The target is a PEP-utilizing enzyme from the Terrabacteria group, and the sequence shown may be one domain of it.

Target sequence: VATSVSCGIYEGYARVILNPTDDNLKKGEILVTKFTDPGWTPLFINAKGLILEVGGLLTHGAIVAREYGIPALVGLENATTLIKTGDYIRINADKGYVEIL

Starting binder, an antibody Fv with a heavy chain (HC) and a light chain (LC): VH: QVQLVQSGAEVKKPGSSVKVSCKASGGSFSNMSAGWVRQAPGQGLEWVGSVDAGNDETNYARKFQGRVTITADKSSNIAYMELTSLRFEDTAVYYCARNIERIFQGSQYLRGGPVYVWGQGTTVTVSS VL: QSALTQPPSASGSPGQSVTISCTGTYNDTDDDDLVSWYQQHAGKVPKLMIFEGQPYLSGVPDRFSGSKSGNTASLTVSGLQAEDEADYYCSSYNPTTGDSVFGGGTKLTVL

Folding the sequences together gives this model.
């Protein structure tokens, strides 16, 4: 089990965002997207969790999640289609899964 | 939070059928299992079956196969359980249930975890 | 698939601990994987208390815990209180078949 800054457990409402200029997170939401780059930085202010389809410990999203100290999962294939905006979910970054509650 | 509200009590004769509905609010059945559990008077909980609303796959307990049909209507957010050829022993409270689903790395997926949310129950009485 | 075996009753005095067994779980491993426990007060709907050995929902007291040894799971209720008097059901989910099975239930009496 990894004990990085991406670890942790959090439950909250998911928001699936595919284009960072078209939408924004409400405070306390979990961002669900395919990948992120520096253009997504304003969205992280409200995020309490991060779920990405694209994997890797050195991705922009993984690095930002560690910096902000929020639970994050990367490499979750099909996350943006399996999870819908408004779903109440629990990230368990300690064990590496998401629960749709 | 998700809430499940079921249709009202039914009194049925042996040999007939019953269809119980379950409407979800504060969430949906869109990508989730809709399950059914019954409890006969003075008895324990008994799993009836489930439907995966994402792909319409069903899983029925062996004792109900051939008599039960479980469906979910994503557009209305309503799940249904229909039980045919009713017998006296089918008298029970029927609960709809929403299971926890778990998504893992690498596309592993659990669609039948514990029942997280229960409906209020629908009493079905089979009598002549 | 076989029904899970639970004792039909259990009892304890306020402040004591009670353990309820559940035999016949899907696998024989010692982890609590895919085992759940439900509490049902008379006339009420069941409530999920424990999944995989831990209180799952907010509002479930930490005095409820689960464990598993081989194909036997156990629910332990410590510091018994009057409100713990209820029926308790275990459940095991088989991820290979998609089937669930419940135990027969245990009536817990607080003396």
């Amino acid at each position: 089990v990894a004990t990085s800054v991406s670890c942790g457990i959090y439950e909250g409402y998911a928001r699936v965002i595919l284009n960072p200029t078209d939408d924004n997170l409400k405070k306390g939401e979990i961002l669900v997207t395919k990948f992120t780059d520096p253009g997504w930085t304003p969205l992280f202010i409200n995020a309490k969790g991060l779920i990405l389809e694209v994997g890797g410990l050195l991705t922009h999203g993984a690095i930002v999640a560690r910096e902000y100290g929020i639970p994050a999962l990367v490499g979750l294939e099909n996350a943006t289609t399996l999870i819908k905006t408004g779903d109440y979910i629990r990230i368990n970054a300690d064990k590496g899964y998401v629960e749709i509650l | 939070q998700v809430q499940l509200v079921q249709s009202g009590a039914e009194v049925k004769k042996p040999g007939s059928s019953v269809k119980v509905s379950c409407k979800a609010s504060g969430g949906s059945f869109s990508n989730m299992s809709a399950g059914w559990v019954r409890q006969a008077p003075g008895q324990g909980l008994e799993w009836v079956g489930s439907v995966d609303a994402g792909n319409d796959e069903t899983n029925y307990a062996r004792k109900f196969q051939g008599r039960v049909t479980i469906t979910a209507d994503k557009s209305s957010n309503i799940a249904y359980m229909e039980l045919t050829s009713l017998r006296f022993e089918d008298t029970a409270v029927y609960y709809c249930a929403r299971n926890i689903e778990r998504i893992f790395q690498g596309s592993q997926y659990l669609r039948g975890g514990p029942v997280y949310v229960w409906g209020q129950g629908t009493t079905v009485t089979v009598s002549s | 698939q076989s029904a899970l075996t639970q004792p039909p009753s259990a009892s304890g005095s306020p402040g004591q601990s009670v353990t309820i067994s559940c035999t016949g779980t899907y696998n024989d491993t010692d982890d609590d994987d895919l085992v759940s426990w439900y509490q049902q007060h008379a006339g009420k709907v069941p409530k999920l208390m424990i999944f995989e050995g831990q209180p799952y929902l907010s509002g479930v007291p930490d005095r409820f815990s689960g464990s598993k040894s081989g194909n036997t799971a156990s629910l332990t209720v410590s510091g018994l209180q009057a409100e713990d008097e209820a029926d308790y059901y275990c459940s095991s989910y088989n991820p290979t078949t998609g089937d669930s099975v419940f135990g027969g239930g245990t009536k817990l009496t607080v003396l």

Residues are numbered sequentially along each chain, not by an antibody scheme. Every structure here is modelled, and every effect on binding is a computed judgement, drawn from how a structure prediction model rates the interface, not a measurement.

Q: The template is the starting binder, and HC Arg98 sits in CDR-H3. Is predicted binding gained or reduced with R98G in HC?

A: Reduced, and by a large margin in the prediction. In the template, the Arg98 side chain hydrogen-bonds to the backbone of target Leu101. Glycine has no side chain to make that bond, which probably contributes to the loss. The model finds no bound arrangement it trusts for this variant, so its own contacts can't be read. The template stays as it is.

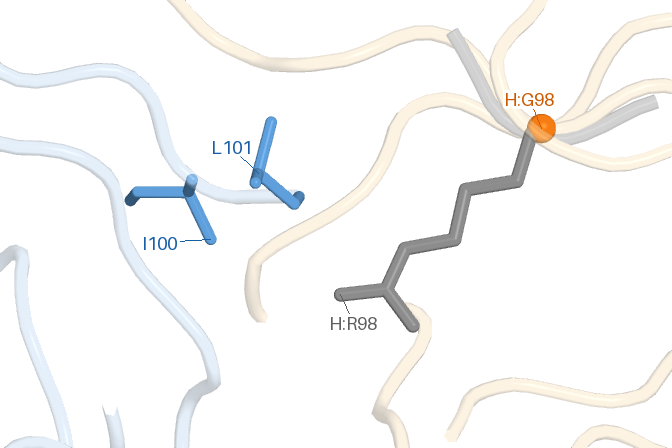
HC R98G, with the old side chain in gray, the new one in orange and target residues Ile100 and Leu101 in blue; the variant is laid onto the earlier design's pose. The close-ups each come from a single predicted structure, whose polar contacts are dashed; the text follows the consensus of the predictions, so the two can differ.

Q: Comment on whether I103V, in CDR-H3 of HC, favours or disfavours binding to the target.

A: It does neither; predicted binding is about the same. Ile103 packs against target Leu76, Leu82 and Ile100, and its backbone pairs with that of target Val98. Valine keeps the backbone pairing and the packing on Leu76 and Leu82, but not the contact with Ile100. Valine is slightly smaller yet still hydrophobic, which may be why so little changes. The template is kept.

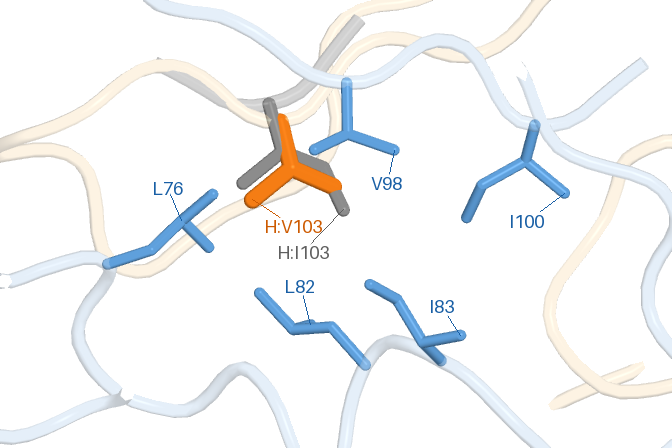
HC I103V, with target residues Leu76, Leu82, Ile83, Val98 and Ile100.

Q: We are trying to decide which designs to keep, so may I ask whether the D99T variant, changed in CDR-L3 of LC, should bind the target worse than the template?

A: No, it is predicted to bind better, and it becomes the new template. The contacts don't say why: neither the old aspartate nor the new threonine holds a steady contact with the target. The substitution removes a negative charge, but nothing in the model ties the gain to that.

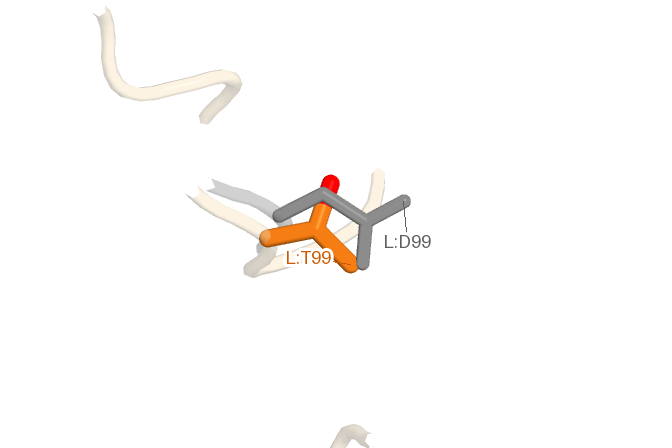
LC D99T, with the old binder laid onto the new pose; no target residue is close enough to be drawn.

Q: Is predicted binding gained or reduced with Q105R, in CDR-H3 of HC?

A: Reduced, and heavily, according to the model. In the current template, Gln105 packs on target Leu73, Leu76 and Gly96. Its side chain hydrogen-bonds to the backbone of target Val74, and its backbone pairs with that of Gly96. Arginine is larger and positively charged, and may fit poorly among these mostly nonpolar neighbours. No trustworthy pose emerges to test that idea. The template, with Gln105, is retained.

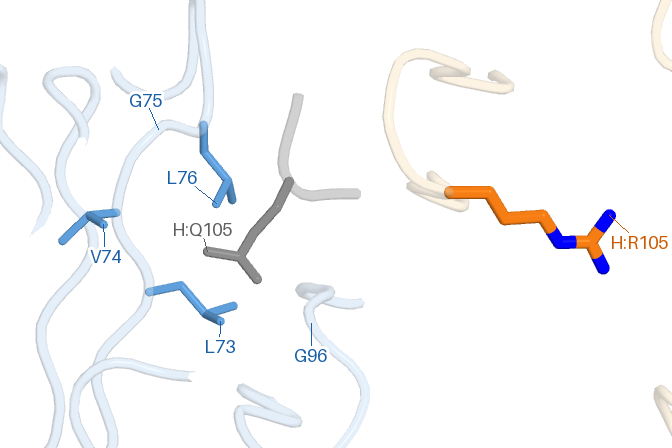
HC Q105R, laid onto the earlier design's pose, with target residues Leu73, Val74, Gly75, Leu76 and Gly96.

Q: Comment on whether R102K, also in CDR-H3 of HC, favours or disfavours binding to the target.

A: It strongly disfavours binding in the prediction. Arg102 forms a salt bridge with target Glu99, hydrogen-bonds to target Tyr97 and packs on both. Lysine is also positively charged, so charge alone doesn't appear to be enough here. The model offers no dependable pose for the variant, leaving open which contacts lysine fails to keep. Arg102 remains in the template.

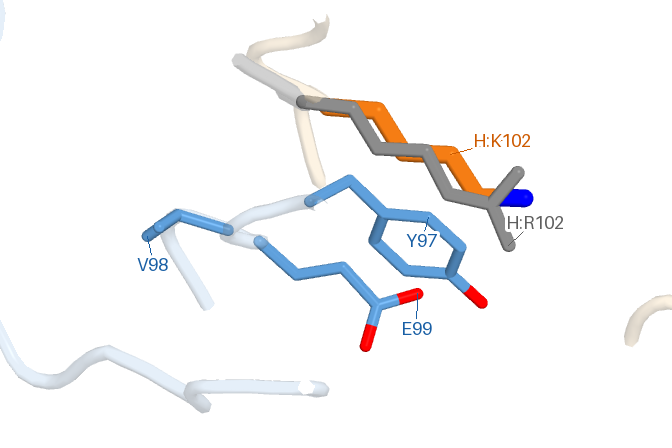
HC R102K, with target residues Tyr97, Val98 and Glu99.

Q: We are still deciding which designs to keep, so should the I100T variant, changed in CDR-H3 of HC, bind the target worse than the template?

A: Yes, much worse by prediction. HC Ile100 packs against target Glu99. Threonine is a little smaller and more polar, so a loss of hydrophobic character may matter, although that one contact hardly accounts for so large a drop. Again the model can't place the variant with confidence. The template carries on unchanged.

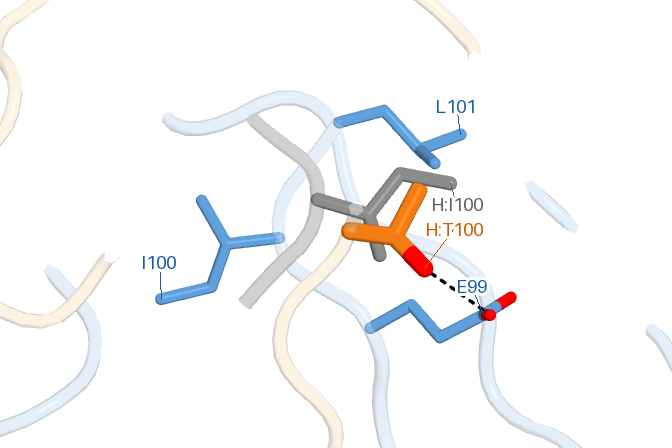
HC I100T, with target residues Glu99, Ile100 and Leu101.

Q: Turning to CDR-L2 of LC, is predicted binding gained or reduced with Y56W?

A: Neither; it is predicted to be about unchanged. Tyr56 hydrogen-bonds to target Arg90 and Glu99, whereas Trp56 makes no steady contact with the target. The contacts therefore don't explain the even result, though they do suggest that the tyrosine's hydrogen bonds contribute little in this model. The template keeps Tyr56.

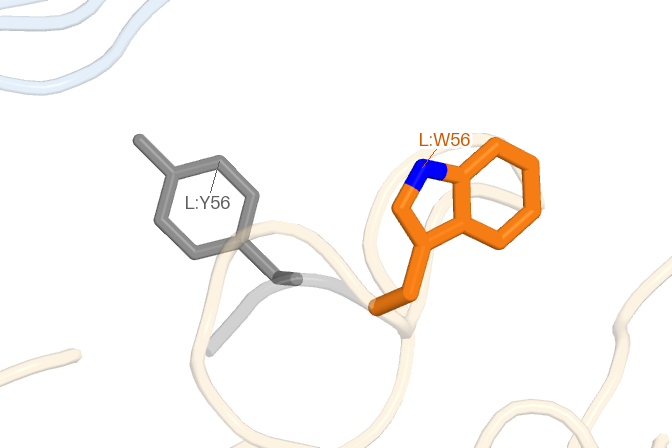
LC Y56W, with the old binder laid onto the new pose; no target residue is close enough to be drawn.

Q: Comment on whether N31E, in CDR-H1 of HC, favours or disfavours binding to the target.

A: It disfavours binding, the model predicts. Asn31 hydrogen-bonds to the backbone of target Thr81 and packs on target Lys84. Glu31 keeps only a marginal contact with Lys84, even though their charges are opposite. LC Tyr56 gains packing on target Arg90 and Leu101, but this doesn't offset the loss. Losing asparagine's contacts is a plausible reason. The template still has Asn31.

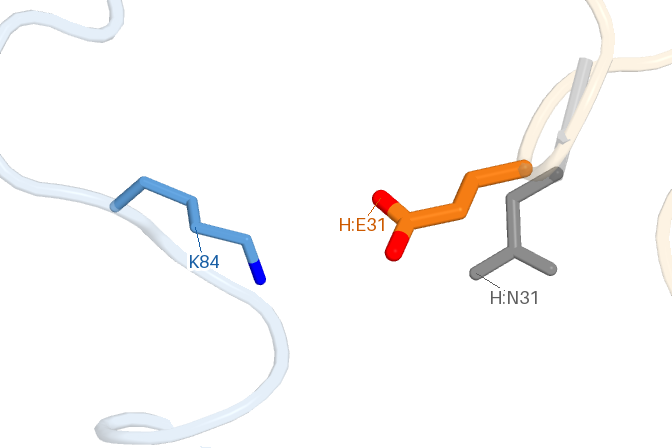
HC N31E, with the old binder laid onto the new pose and target residue Lys84.

Q: May I ask, again with a view to what we keep, whether the G27I variant, also changed in CDR-H1 of HC, should bind the target worse than the template?

A: Yes, far worse in the prediction. Gly27 makes only a glancing contact with target Tyr13, so little is there to lose. The likelier problem is what arrives: isoleucine is much bulkier than glycine and may not have room. That remains a guess, because the model settles on no reliable pose. The template is not replaced.

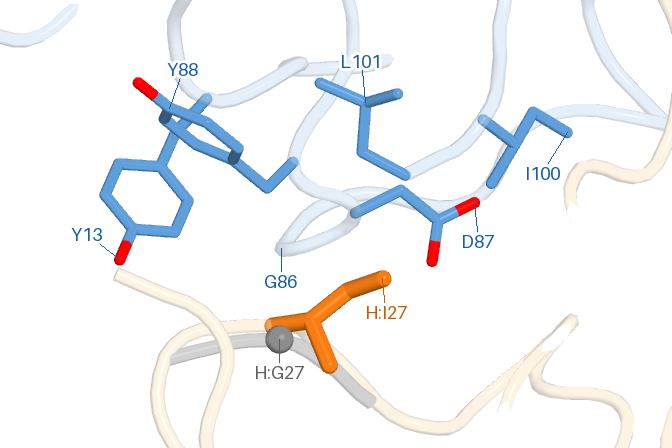
HC G27I, laid onto the earlier design's pose, with target residues Tyr13, Gly86, Asp87, Tyr88, Ile100 and Leu101.

Q: Is predicted binding gained or reduced with F104R, in CDR-H3 of HC?

A: Reduced, in the model's estimate. Phe104 packs on target Tyr97, and Arg104 does too, so the contact survives while the aromatic ring is lost. That loss may be the cost. New packing elsewhere, from HC Ser28 onto target Gly86 and LC Tyr56 onto target Arg90, doesn't make up for it. The template keeps Phe104.

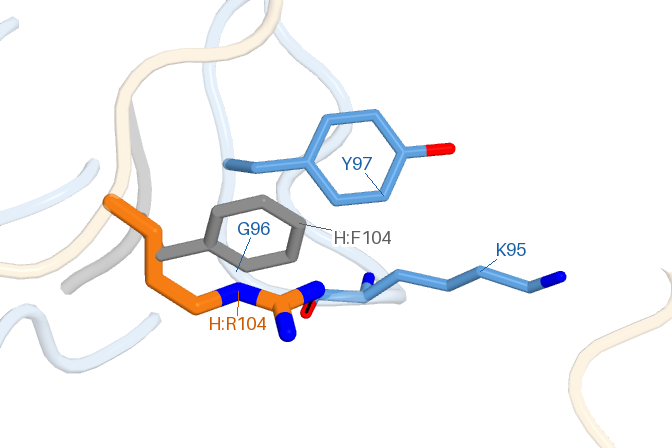
HC F104R, with target residues Lys95, Gly96 and Tyr97.

Q: Comment on whether F104I, at that same HC position, favours or disfavours binding to the target.

A: It disfavours binding, again by prediction. Isoleucine is hydrophobic like phenylalanine, but it has no aromatic ring, and it makes no steady contact with the target. The packing on target Tyr97 is gone. Both variants at this position are consistent with a need for the ring, though here the whole pose also shifts, which blurs the cause. Phe104 stays in the template.

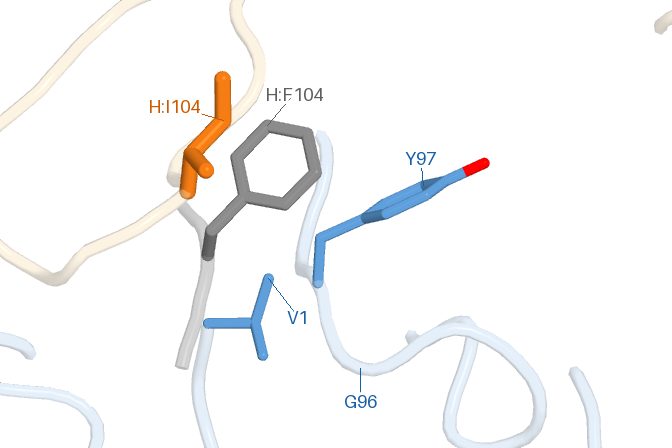
HC F104I, with target residues Val1, Gly96 and Tyr97.

Q: For our decision on what to keep, should the R102N variant, changed in CDR-H3 of HC, bind the target worse than the template?

A: Yes, much worse, the model predicts. Asparagine is shorter than arginine and uncharged, so it can't form the salt bridge that Arg102 makes with target Glu99. Lysine keeps the charge and also fares far worse, so this position seems to need arginine's particular side chain. No credible pose is available for the asparagine variant either. The template holds.

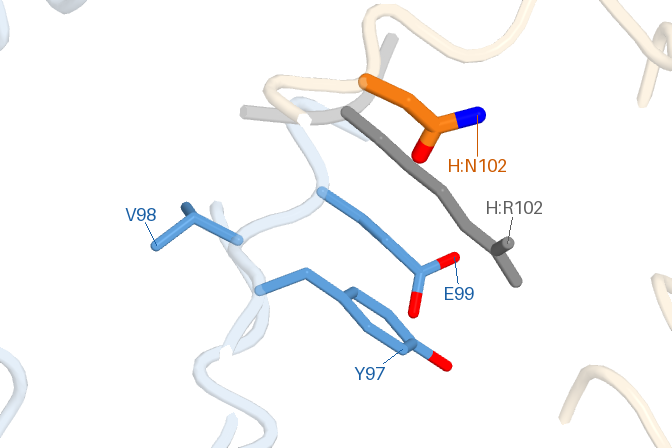
HC R102N, with target residues Tyr97, Val98 and Glu99.

Q: Is predicted binding gained or reduced with E101L, next door in CDR-H3 of HC?

A: Gained, according to the prediction, and the variant becomes the new template. The backbone of Glu101 pairs with that of target Ile100, and Leu101 keeps this pairing. The leucine side chain also packs on Ile100. Replacing a charged side chain with a hydrophobic one beside a hydrophobic target residue is a likely source of the gain.

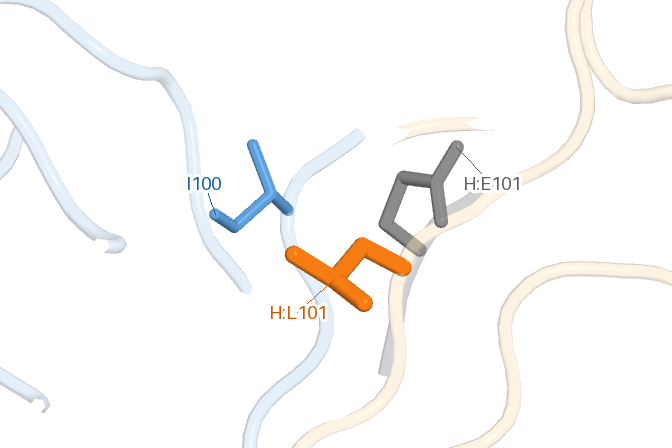
HC E101L, with target residue Ile100.

Q: Comment on whether Y56F, in CDR-L2 of LC, favours or disfavours binding to the target.

A: It favours binding in the prediction, and the template now carries it. Phenylalanine lacks tyrosine's hydroxyl, and the hydrogen bond to target Glu99 disappears, as does the packing on target Arg90 and Glu99. What remains is the backbone hydrogen bond to Arg90 and the packing on target Leu101. Perhaps a less polar ring suits Leu101 better, but the shorter contact list doesn't itself explain a gain.

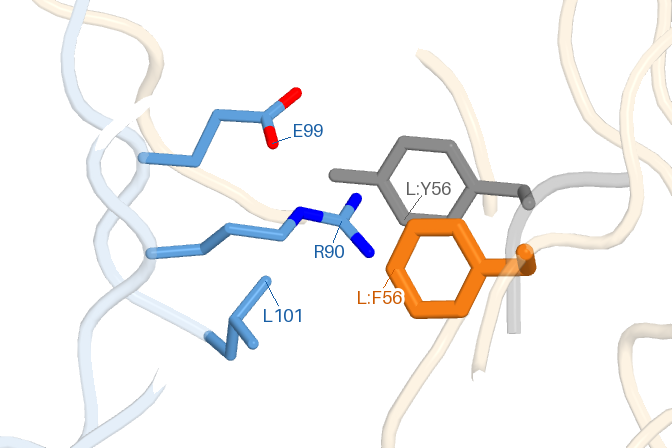
LC Y56F, with target residues Arg90, Glu99 and Leu101.

Q: Should we keep the I103L variant, changed in CDR-H3 of HC, or is it expected to bind the target worse than the template?

A: Worse than the template, by prediction. Both side chains pack on target Leu76, Leu82, Ile83 and Val98, and both residues keep the backbone pairing with Val98. The contacts therefore don't explain the drop. Leucine is as large and as hydrophobic as isoleucine but branches differently, so shape may count. Ile103 is kept.

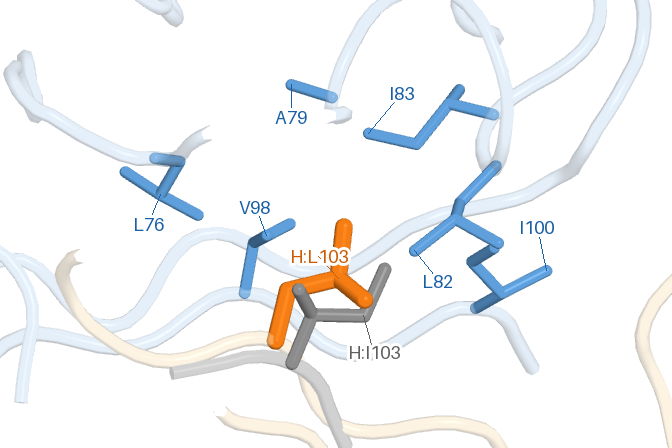
HC I103L, with target residues Leu76, Ala79, Leu82, Ile83, Val98 and Ile100.

Q: Is predicted binding gained or reduced with R98K, in CDR-H3 of HC?

A: Reduced, the model suggests, though not as drastically as with glycine here. Lys98 keeps the positive charge and still hydrogen-bonds to the backbone of target Leu101, so the listed contact is unchanged and can't account for the loss. Something else about arginine's larger side chain may matter. The template keeps Arg98.

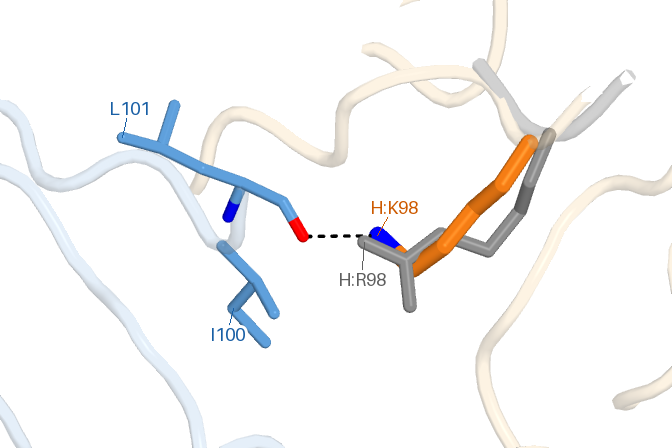
HC R98K, with target residues Ile100 and Leu101.

Q: Comment on whether I100S, in CDR-H3 of HC, favours or disfavours binding to the target.

A: It disfavours binding, in the model's view. Ser100 still packs on target Glu99 and Leu101, as Ile100 does, and even adds a hydrogen bond to Glu99. Meanwhile, HC Arg102 loses its hydrogen bond to target Tyr97. Serine is smaller and more polar, and like threonine it gives up hydrophobic bulk, a plausible common cause. The template is unchanged.

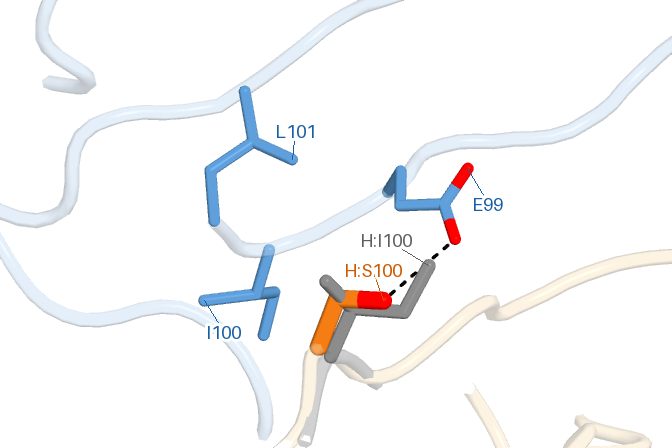
HC I100S, with target residues Glu99, Ile100 and Leu101.

The overall best design is therefore the template carrying D99T and Y56F in LC and E101L in HC. It is predicted to bind far better than the starting binder.

Final binder: VH: QVQLVQSGAEVKKPGSSVKVSCKASGGSFSNMSAGWVRQAPGQGLEWVGSVDAGNDETNYARKFQGRVTITADKSSNIAYMELTSLRFEDTAVYYCARNILRIFQGSQYLRGGPVYVWGQGTTVTVSS VL: QSALTQPPSASGSPGQSVTISCTGTYNDTDDDDLVSWYQQHAGKVPKLMIFEGQPFLSGVPDRFSGSKSGNTASLTVSGLQAEDEADYYCSSYNPTTGTSVFGGGTKLTVL

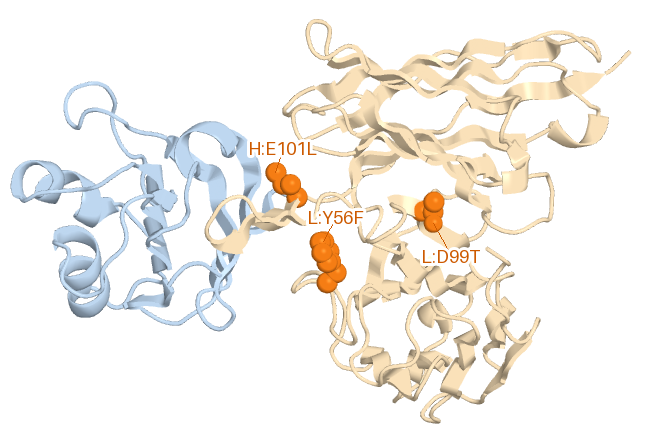
The whole final complex, with the target in pale blue, the binder in pale orange and the side chains that differ from the start as orange spheres.

Q: What does this target want from a binder?

A: The predictions favour a CDR-H3 that pairs with the target's strand at Val98 and Ile100 and places a suitable side chain at each step. HC position 102 wants arginine, facing target Tyr97 and Glu99; neither lysine nor asparagine replaces it. Position 98 also favours arginine, with lysine a weaker substitute and glycine a poor one. Positions 100 and 103 want hydrophobic side chains: isoleucine outdoes the small polar residues at 100, while at 103 valine matches it and leucine does not. Position 101 gains from leucine over glutamate, and 104 favours an aromatic ring against Tyr97. Gln105 is best not exchanged for arginine.

In CDR-H1, the predictions favour keeping Asn31 and avoiding bulk at Gly27. In LC, phenylalanine is preferred at position 56, where losing tyrosine's hydroxyl does no predicted harm. Threonine at LC 99 helps for reasons the contacts don't reveal, so it is a result to note, not a rule to extend.